Designing a nanobody against a cyanobacterial XisI protein

The target, XisI from Cyanobacteriota: MDKLEHYRSCIQTLLEKYSEFQHRNEDVENQLFLDSIRDHYQLMRVGWKGLQRVYYTVLHFDIKDEKIWLQHNTTDIDVGQELIEMGIPQEDIVLGLHPPYKRPYTGYGVA

The starting nanobody: EVQLVESGGGVVQPGGSLRLSCAASGFRLRLYFLYWYRQAAGIERELIASINPFGATKYVDSVKGRFTISRDNSENTMYLQMNSLRAEDTGLYYCARDKLGLSGSRLENLYWGQGTLVTVSS

The predicted pose of the binder on its target:
Amino acid sequence: MDKLEHYRSCIQTLLEKYSEFQHRNEDVENQLFLDSIRDHYQLMRVGWKGLQRVYYTVLHFDIKDEKIWLQHNTTDIDVGQELIEMGIPQEDIVLGLHPPYKRPYTGYGVA
Amino acid sequence: EVQLVESGGGVVQPGGSLRLSCAASGFRLRLYFLYWYRQAAGIERELIASINPFGATKYVDSVKGRFTISRDNSENTMYLQMNSLRAEDTGLYYCARDKLGLSGSRLENLYWGQGTLVTVSS
Repeated sequence: MDKLEHYRSCIQTLLEKYSEFQHRNEDVENQLFLDSIRDHYQLMRVGWKGLQRVYYTVLHFDIKDEKIWLQHNTTDIDVGQELIEMGIPQEDIVLGLHPPYKRPYTGYGVA
Repeated sequence: EVQLVESGGGVVQPGGSLRLSCAASGFRLRLYFLYWYRQAAGIERELIASINPFGATKYVDSVKGRFTISRDNSENTMYLQMNSLRAEDTGLYYCARDKLGLSGSRLENLYWGQGTLVTVSS
């Protein structure tokens, strides 16, 4: 399997898994945005909880320079570790949600 | 709702074989990390095998070469093939799924089945 196709499959599997989660008492949809042409991937929650607008990105990944970039994560979960357990080398995961000077101290890859 | 139901346990002689099944409902089994644990009387549950969404497997040393974890995504069912069984393999066997995390190392982070009993005795 091509390395980048494997990376794309891992991201899509992870986002599909997280799209199965539903909060109680919400009229909210989990929306998957999977652009394998430009390698932008995100899961959004869109809807209403009573009178409160629910509209936010849960997870956002890009593939850039043959690495997976974690751009946004509103969960409590180390999704980078989940990707490692799916077979992605730790050095190929970049925590893009951190500024560049912090990335060498994360144990993950650097741009 | 998430549900896991184990079956296939029983009484077998040393050196024998059993195949355990874990039927899953309420989720797509292919998307999750899946685990088999076992528990001997008076001891905490022990992770013995895992399989990731892409079919990569891990085993504790005491079962390597004897046990095989597998799954059939079309039947939404996971299996544990147990060969060359020994008396120390006796126990209650549980299948488990991660909640929204990566690893089954923390027991509270898993969804559990009810277990199926395996007894290895002559």

The site is mostly helical and centers on two stretches of the target, S9 to F21 and I77 to M86. Numbering runs sequentially along each chain, without an antibody scheme. All structures here are modeled, so read every effect on binding as a prediction rather than a measurement.

In the binder's CDR1 loop, R28 and R30 form salt bridges with target E20 and E16, while L31, Y32 and F33 supply packing. CDR2 sets P53 against target T13, F54 against target H6, S9, C10 and M86, and N52 and K58 at target E85. CDR3 reaches the site through D98 and L100. Each variant is compared with the parent sequence, the best design so far.

1. Problem: What happens with the swaps Y32L in CDR1 and D98E in CDR3? Solution: Predicted affinity decreases sharply. In the parent sequence, Y32 lies against target K17 and hydrogen-bonds to target E20, while D98 pairs with K17. Leucine cannot make that hydrogen bond, but the variant has no reliable placement, so its contacts are unknown.

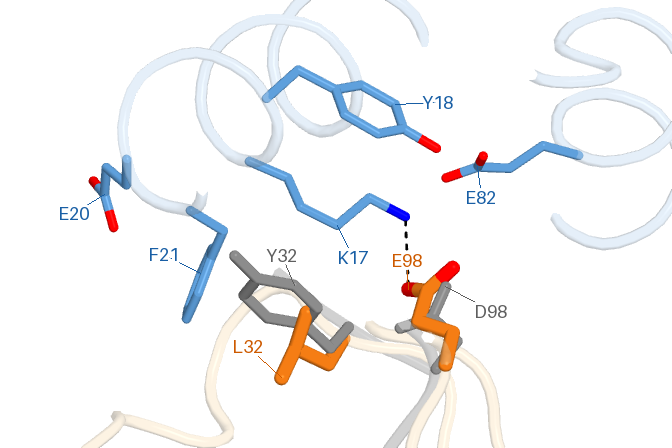
Y32L and D98E near target K17, Y18, E20, F21 and E82, with old side chains gray, new ones orange and target residues blue. Here and below, any dashes link polar atoms that lie close in one sampled model; the text follows the consensus of the predictions, so the two can differ.

2. Problem: How does Y32L fare with L102Y in CDR3? Solution: There is a large decrease in predicted affinity, and the binder's position becomes uncertain. Binder L102 has no stable contact to lose, so suspicion falls on Y32L, which variant 1 shares.

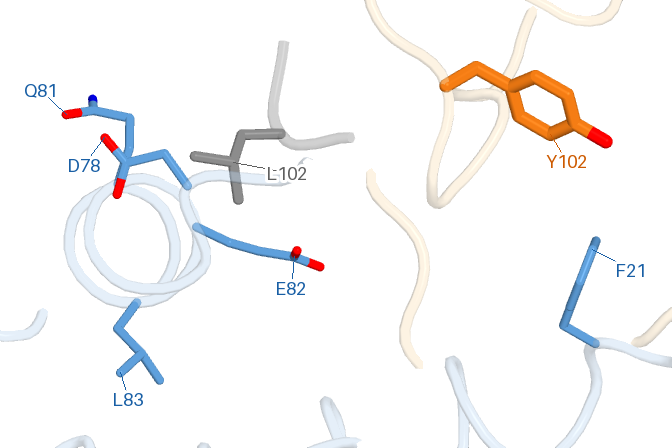
L102Y, overlaid on the parent pose, near target F21, D78, Q81 and E82.

3. Problem: What if L100R joins Y32L and L102Y? Solution: Predicted affinity again decreases steeply, with no dependable binding arrangement. A charged side chain replaces the leucine resting on target Y18 and F21, but with Y32 also gone, this result cannot settle whether arginine suits that spot.

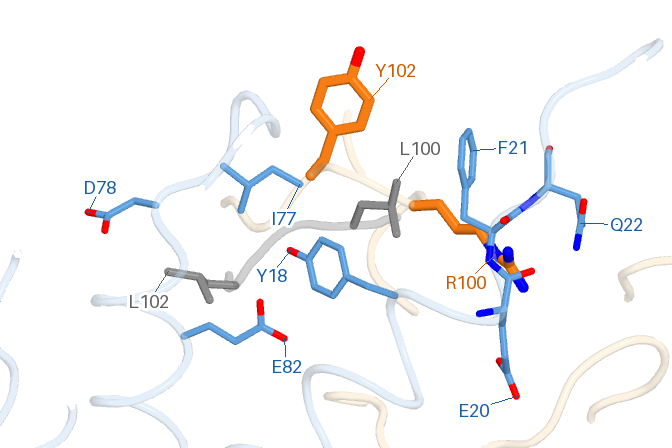
L100R and L102Y, overlaid on the parent pose, near target Y18, F21, I77 and E82.

4. Problem: What follows from R28Y and L31D in CDR1, with P53A in CDR2? Solution: Predicted affinity decreases greatly, and no clear pose emerges. R28Y removes the charge that pairs with target E20, and P53A trims the ring touching target T13. L31D puts an acid where leucine meets target T13, E16 and K17, possibly repelling E16.

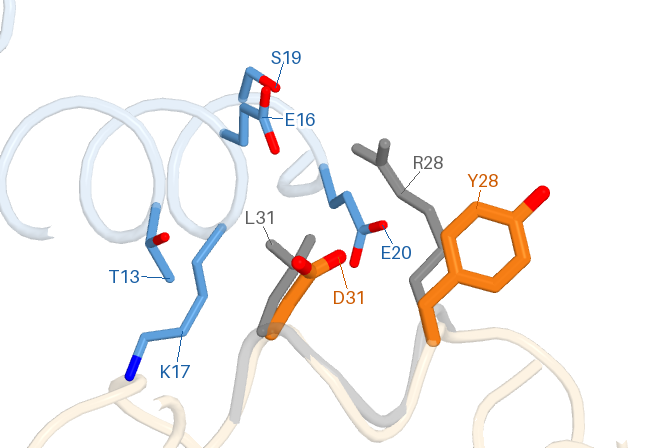
L31D and R28Y, overlaid on the parent pose, near target T13, E16, K17 and E20.

5. Problem: How do R28L, Y32H and the CDR2 swap F54W perform? Solution: They bring a steep decrease in predicted affinity, with no trustworthy placement. The CDR1 swaps replace the partners of target E20, and tryptophan may be too bulky beside target C10 and M86. Their effects cannot be separated.

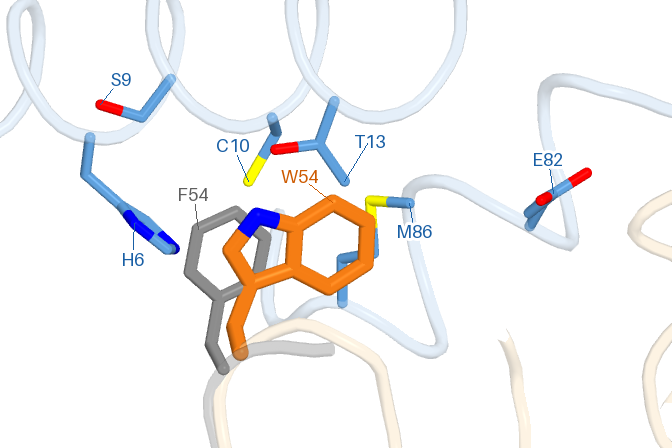
F54W, overlaid on the parent pose, near target H6, S9, C10 and M86.

6. Problem: What about F54L with L102P? Solution: Predicted affinity decreases markedly, and the docking is unresolved. Leucine stays hydrophobic but lacks the flat ring that covers target H6, S9, C10 and M86. Proline could also distort the CDR3 backbone.

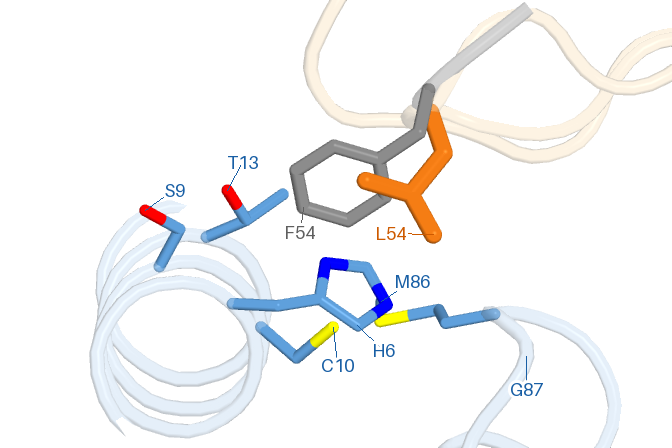
F54L, overlaid on the parent pose, near target H6, S9, C10 and M86.

7. Problem: What do L100R and L102Y do as a pair? Solution: Predicted affinity increases, and both swaps enter the parent sequence. R100 stays against target F21 and gains a salt bridge to target D76. Y102 takes over the backbone hydrogen bond to target Y18 from position 100 and lies across target Q81, E82 and E85. These gains apparently outweigh losing Y32's hydrogen bond to target E20 and D98's bridge to target K17; D98 also escapes the like charge of target E82. Variant 3 differs only by Y32L, which marks that swap as harmful in this setting.

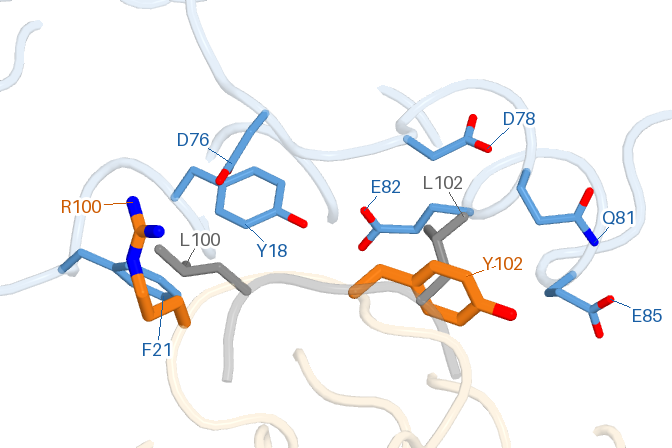
L100R and L102Y with target Y18, F21, D76, Q81, E82 and E85.

8. Problem: How does the design respond to D98E, R100F and G104S, all in CDR3? Solution: A large decrease in predicted affinity follows. F100 rests on target Y18 and F21 but forfeits the bridge to target D76. E98 reaches target K17 while approaching acidic E82, and S104 makes no lasting contact. CDR1 gains contacts with target E20, but binder F33, F54 and K58 lose theirs with target E82, H6 and E85, respectively, which may be a poor trade.

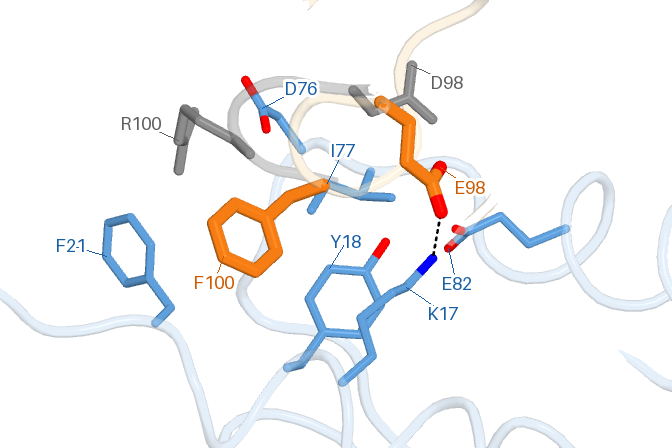
R100F and D98E with target K17, Y18, F21, D76 and E82.

9. Problem: What comes of D98E with L107P, further along CDR3? Solution: Predicted affinity decreases. The longer acid forms a salt bridge with target K17, though repulsion from target E82 may offset it. Position 107 has no steady contact before or after, so any effect of proline is probably indirect.

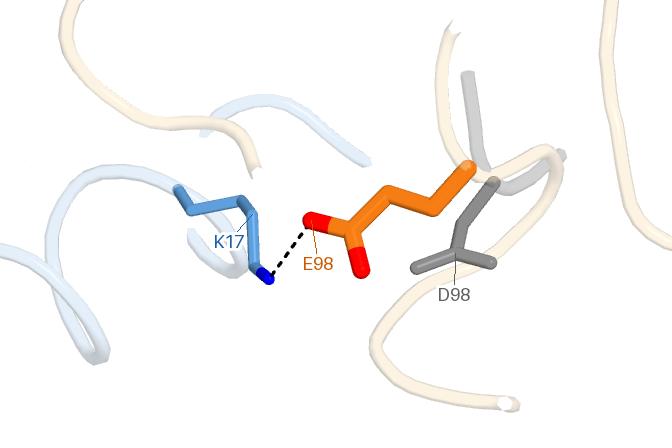
D98E with target K17.

10. Problem: What is the effect of Y32L with S105G in CDR3? Solution: Predicted affinity decreases strongly, and the binder cannot be placed reliably. Y32 in the parent sequence touches target K17 and F21, which leucine may cover less well. Binder S105 has no stable target contact, but glycine could loosen its loop.

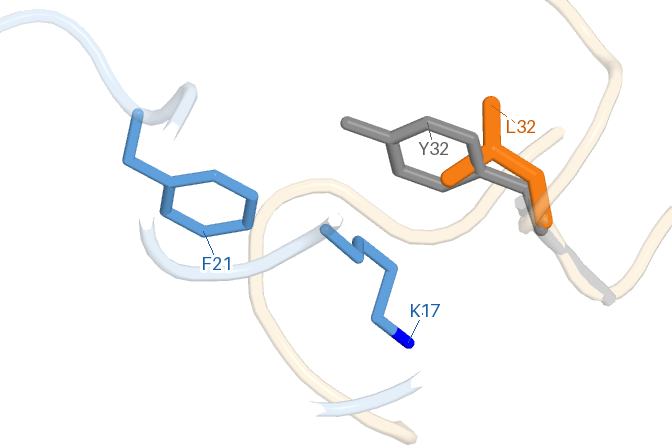
Y32L, overlaid on the parent pose, near target K17 and F21.

11. Problem: Where do L31D and F54H lead? Solution: To a sharp decrease in predicted affinity, without a credible pose. Both make a hydrophobic contact more polar, L31 at target T13, E16 and K17, and F54 around target C10 and M86. Stripping water from the new groups may cost more than they recover.

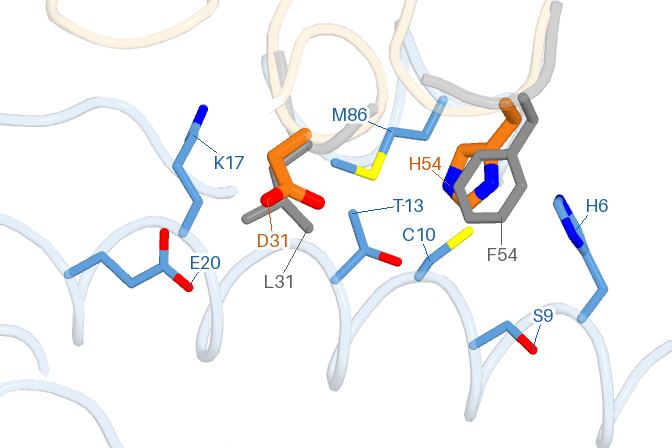
F54H and L31D, overlaid on the parent pose, near target C10, T13, K17 and M86.

12. Problem: What if CDR1 takes R28N, R30K and F33R? Solution: Predicted affinity decreases heavily, leaving the binding mode undefined. N28 lacks the charge for target E20, although K30 could in principle still pair with target E16. Arginine at 33 might seem suited to target E82 and E85, but it removes a ring that contacts them and M86, and that packing may matter more.

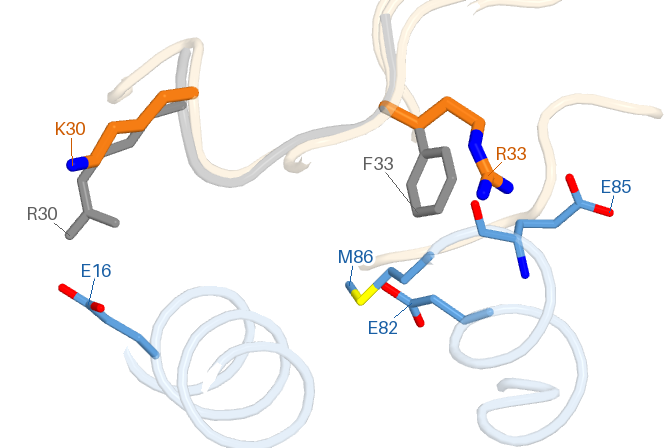
F33R and R30K, overlaid on the parent pose, near target E16, E82, E85 and M86.

13. Problem: How does D98E fare alongside R106N in CDR3? Solution: The decrease in predicted affinity is large. E98 lies against target K17 and forms a salt bridge with it, again close to target E82. Neither residue at 106 holds a target contact, so the contacts do not explain the size of the drop.

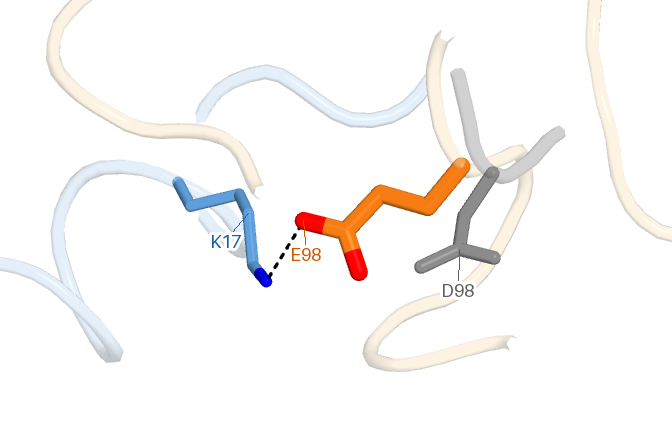
D98E beside target K17.

14. Problem: What results from combining Y32L, D98E and S105G? Solution: Predicted affinity increases, and all three swaps join the parent sequence. L32 keeps contact with target K17 and F21, while E98 lies along K17 and pairs with its charge, despite nearby target E82. G105 makes no stable contact, and F54 loses touch with target H6. Only D98E separates this from variant 10, so glutamate helps here, although it appears in several losing variants. Perhaps the smaller L32 and a more flexible loop let it settle, but its contacts look much as in variant 13.

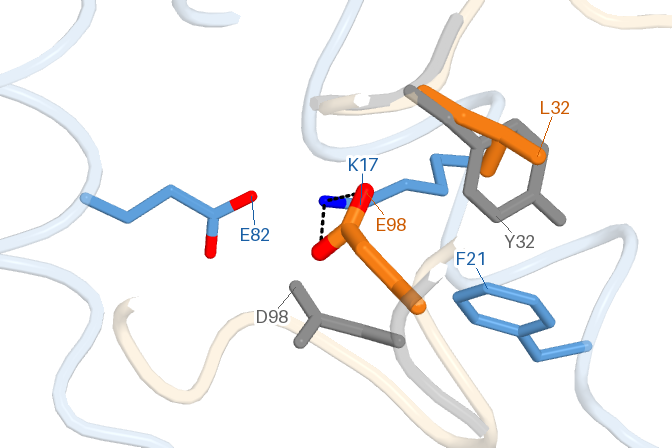
Y32L and D98E with target K17, F21 and E82.

15. Problem: What do the aromatic swaps R30Y, L31F and F54Y yield? Solution: Predicted affinity decreases sharply, and no convincing complex forms in the model. Tyrosine cannot replace the salt bridge from R30 to target E16. F31 and Y54 both add bulk around target T13, where space may be tight.

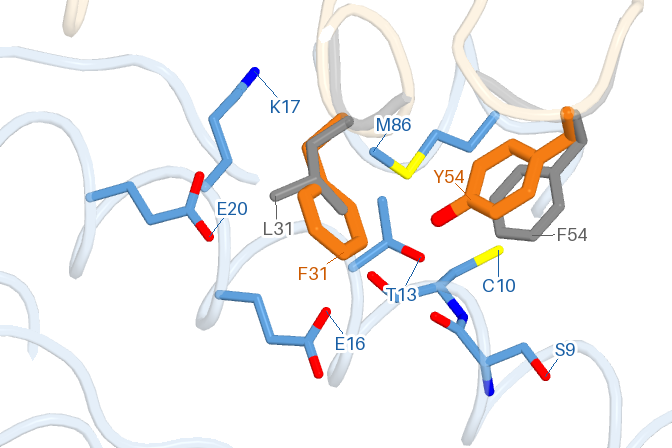
L31F and F54Y, overlaid on the parent pose, near target C10, T13, K17 and M86.

16. Problem: What happens when CDR3 takes K99Q, R100P and Y102R? Solution: Predicted affinity decreases greatly. In the parent sequence, K99 and R100 only graze the target around F21. Q99 has no steady contact, while P100 settles against target K17, Y18 and F21, and binder G101 picks up the backbone hydrogen bond to Y18. However, R102 loses the tyrosine's contacts with target Q81, E82 and E85, F33 parts from E82, and K58 from E85. Those losses plausibly dominate.

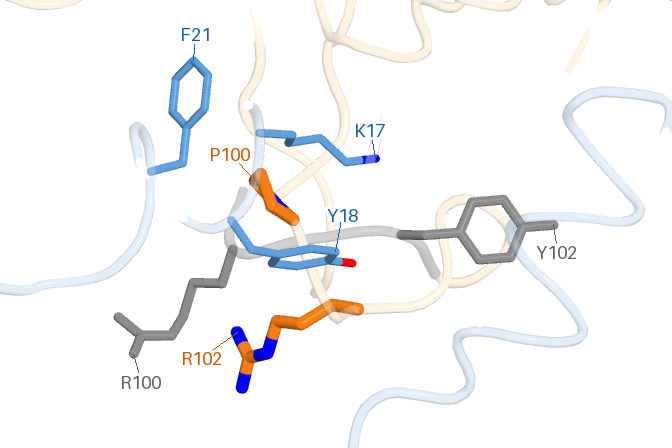
Y102R and R100P near target K17, Y18 and F21, with the parent overlaid on the new pose.

The best design is variant 14, which carries Y32L, D98E, L100R, L102Y and S105G. Its predicted affinity is far above that of the start, and its modeled interface is moderately confident.

Its sequence is: EVQLVESGGGVVQPGGSLRLSCAASGFRLRLLFLYWYRQAAGIERELIASINPFGATKYVDSVKGRFTISRDNSENTMYLQMNSLRAEDTGLYYCAREKRGYSGGRLENLYWGQGTLVTVSS

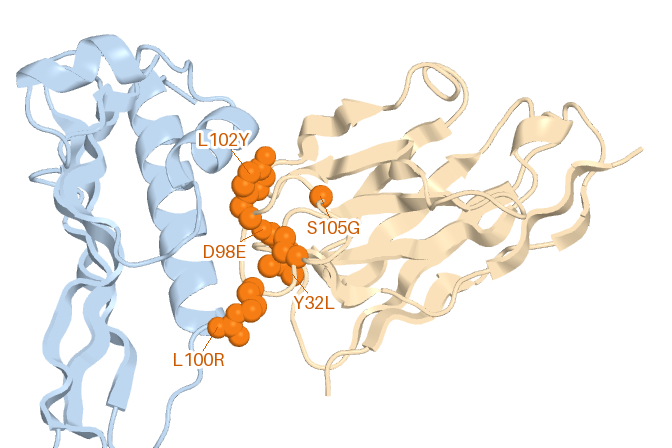
The final complex, with the target pale blue, the binder pale orange and side chains that differ from the start as orange spheres.

For this target, the predictions favor hydrophobic and aromatic side chains laid across the helices. Binder L31 and L32 cover the target from T13 to F21, and P53 and F54 meet it around T13, with F54 extending to S9, C10 and M86. The rings of binder F33 and Y102 cover the stretch from target Q81 to M86.

Polar partners surround this packing: binder R30 for target E16, K58 for target E85, N52 for the backbone of E85, and E98 for target K17. The CDR3 backbone hydrogen-bonds to target Y18. R100 arrives together with Y102 but ends up making only light contact. L32 and E98 are favored only together, in a design that also has R100, Y102 and G105.

The predictions disfavor variants that put charge at 31, 33 or 102, enlarge L31 or replace F54, though each of those swaps is tested only in combination. Even beside the target's glutamates, they favor rings that pack, with complementary charges close by.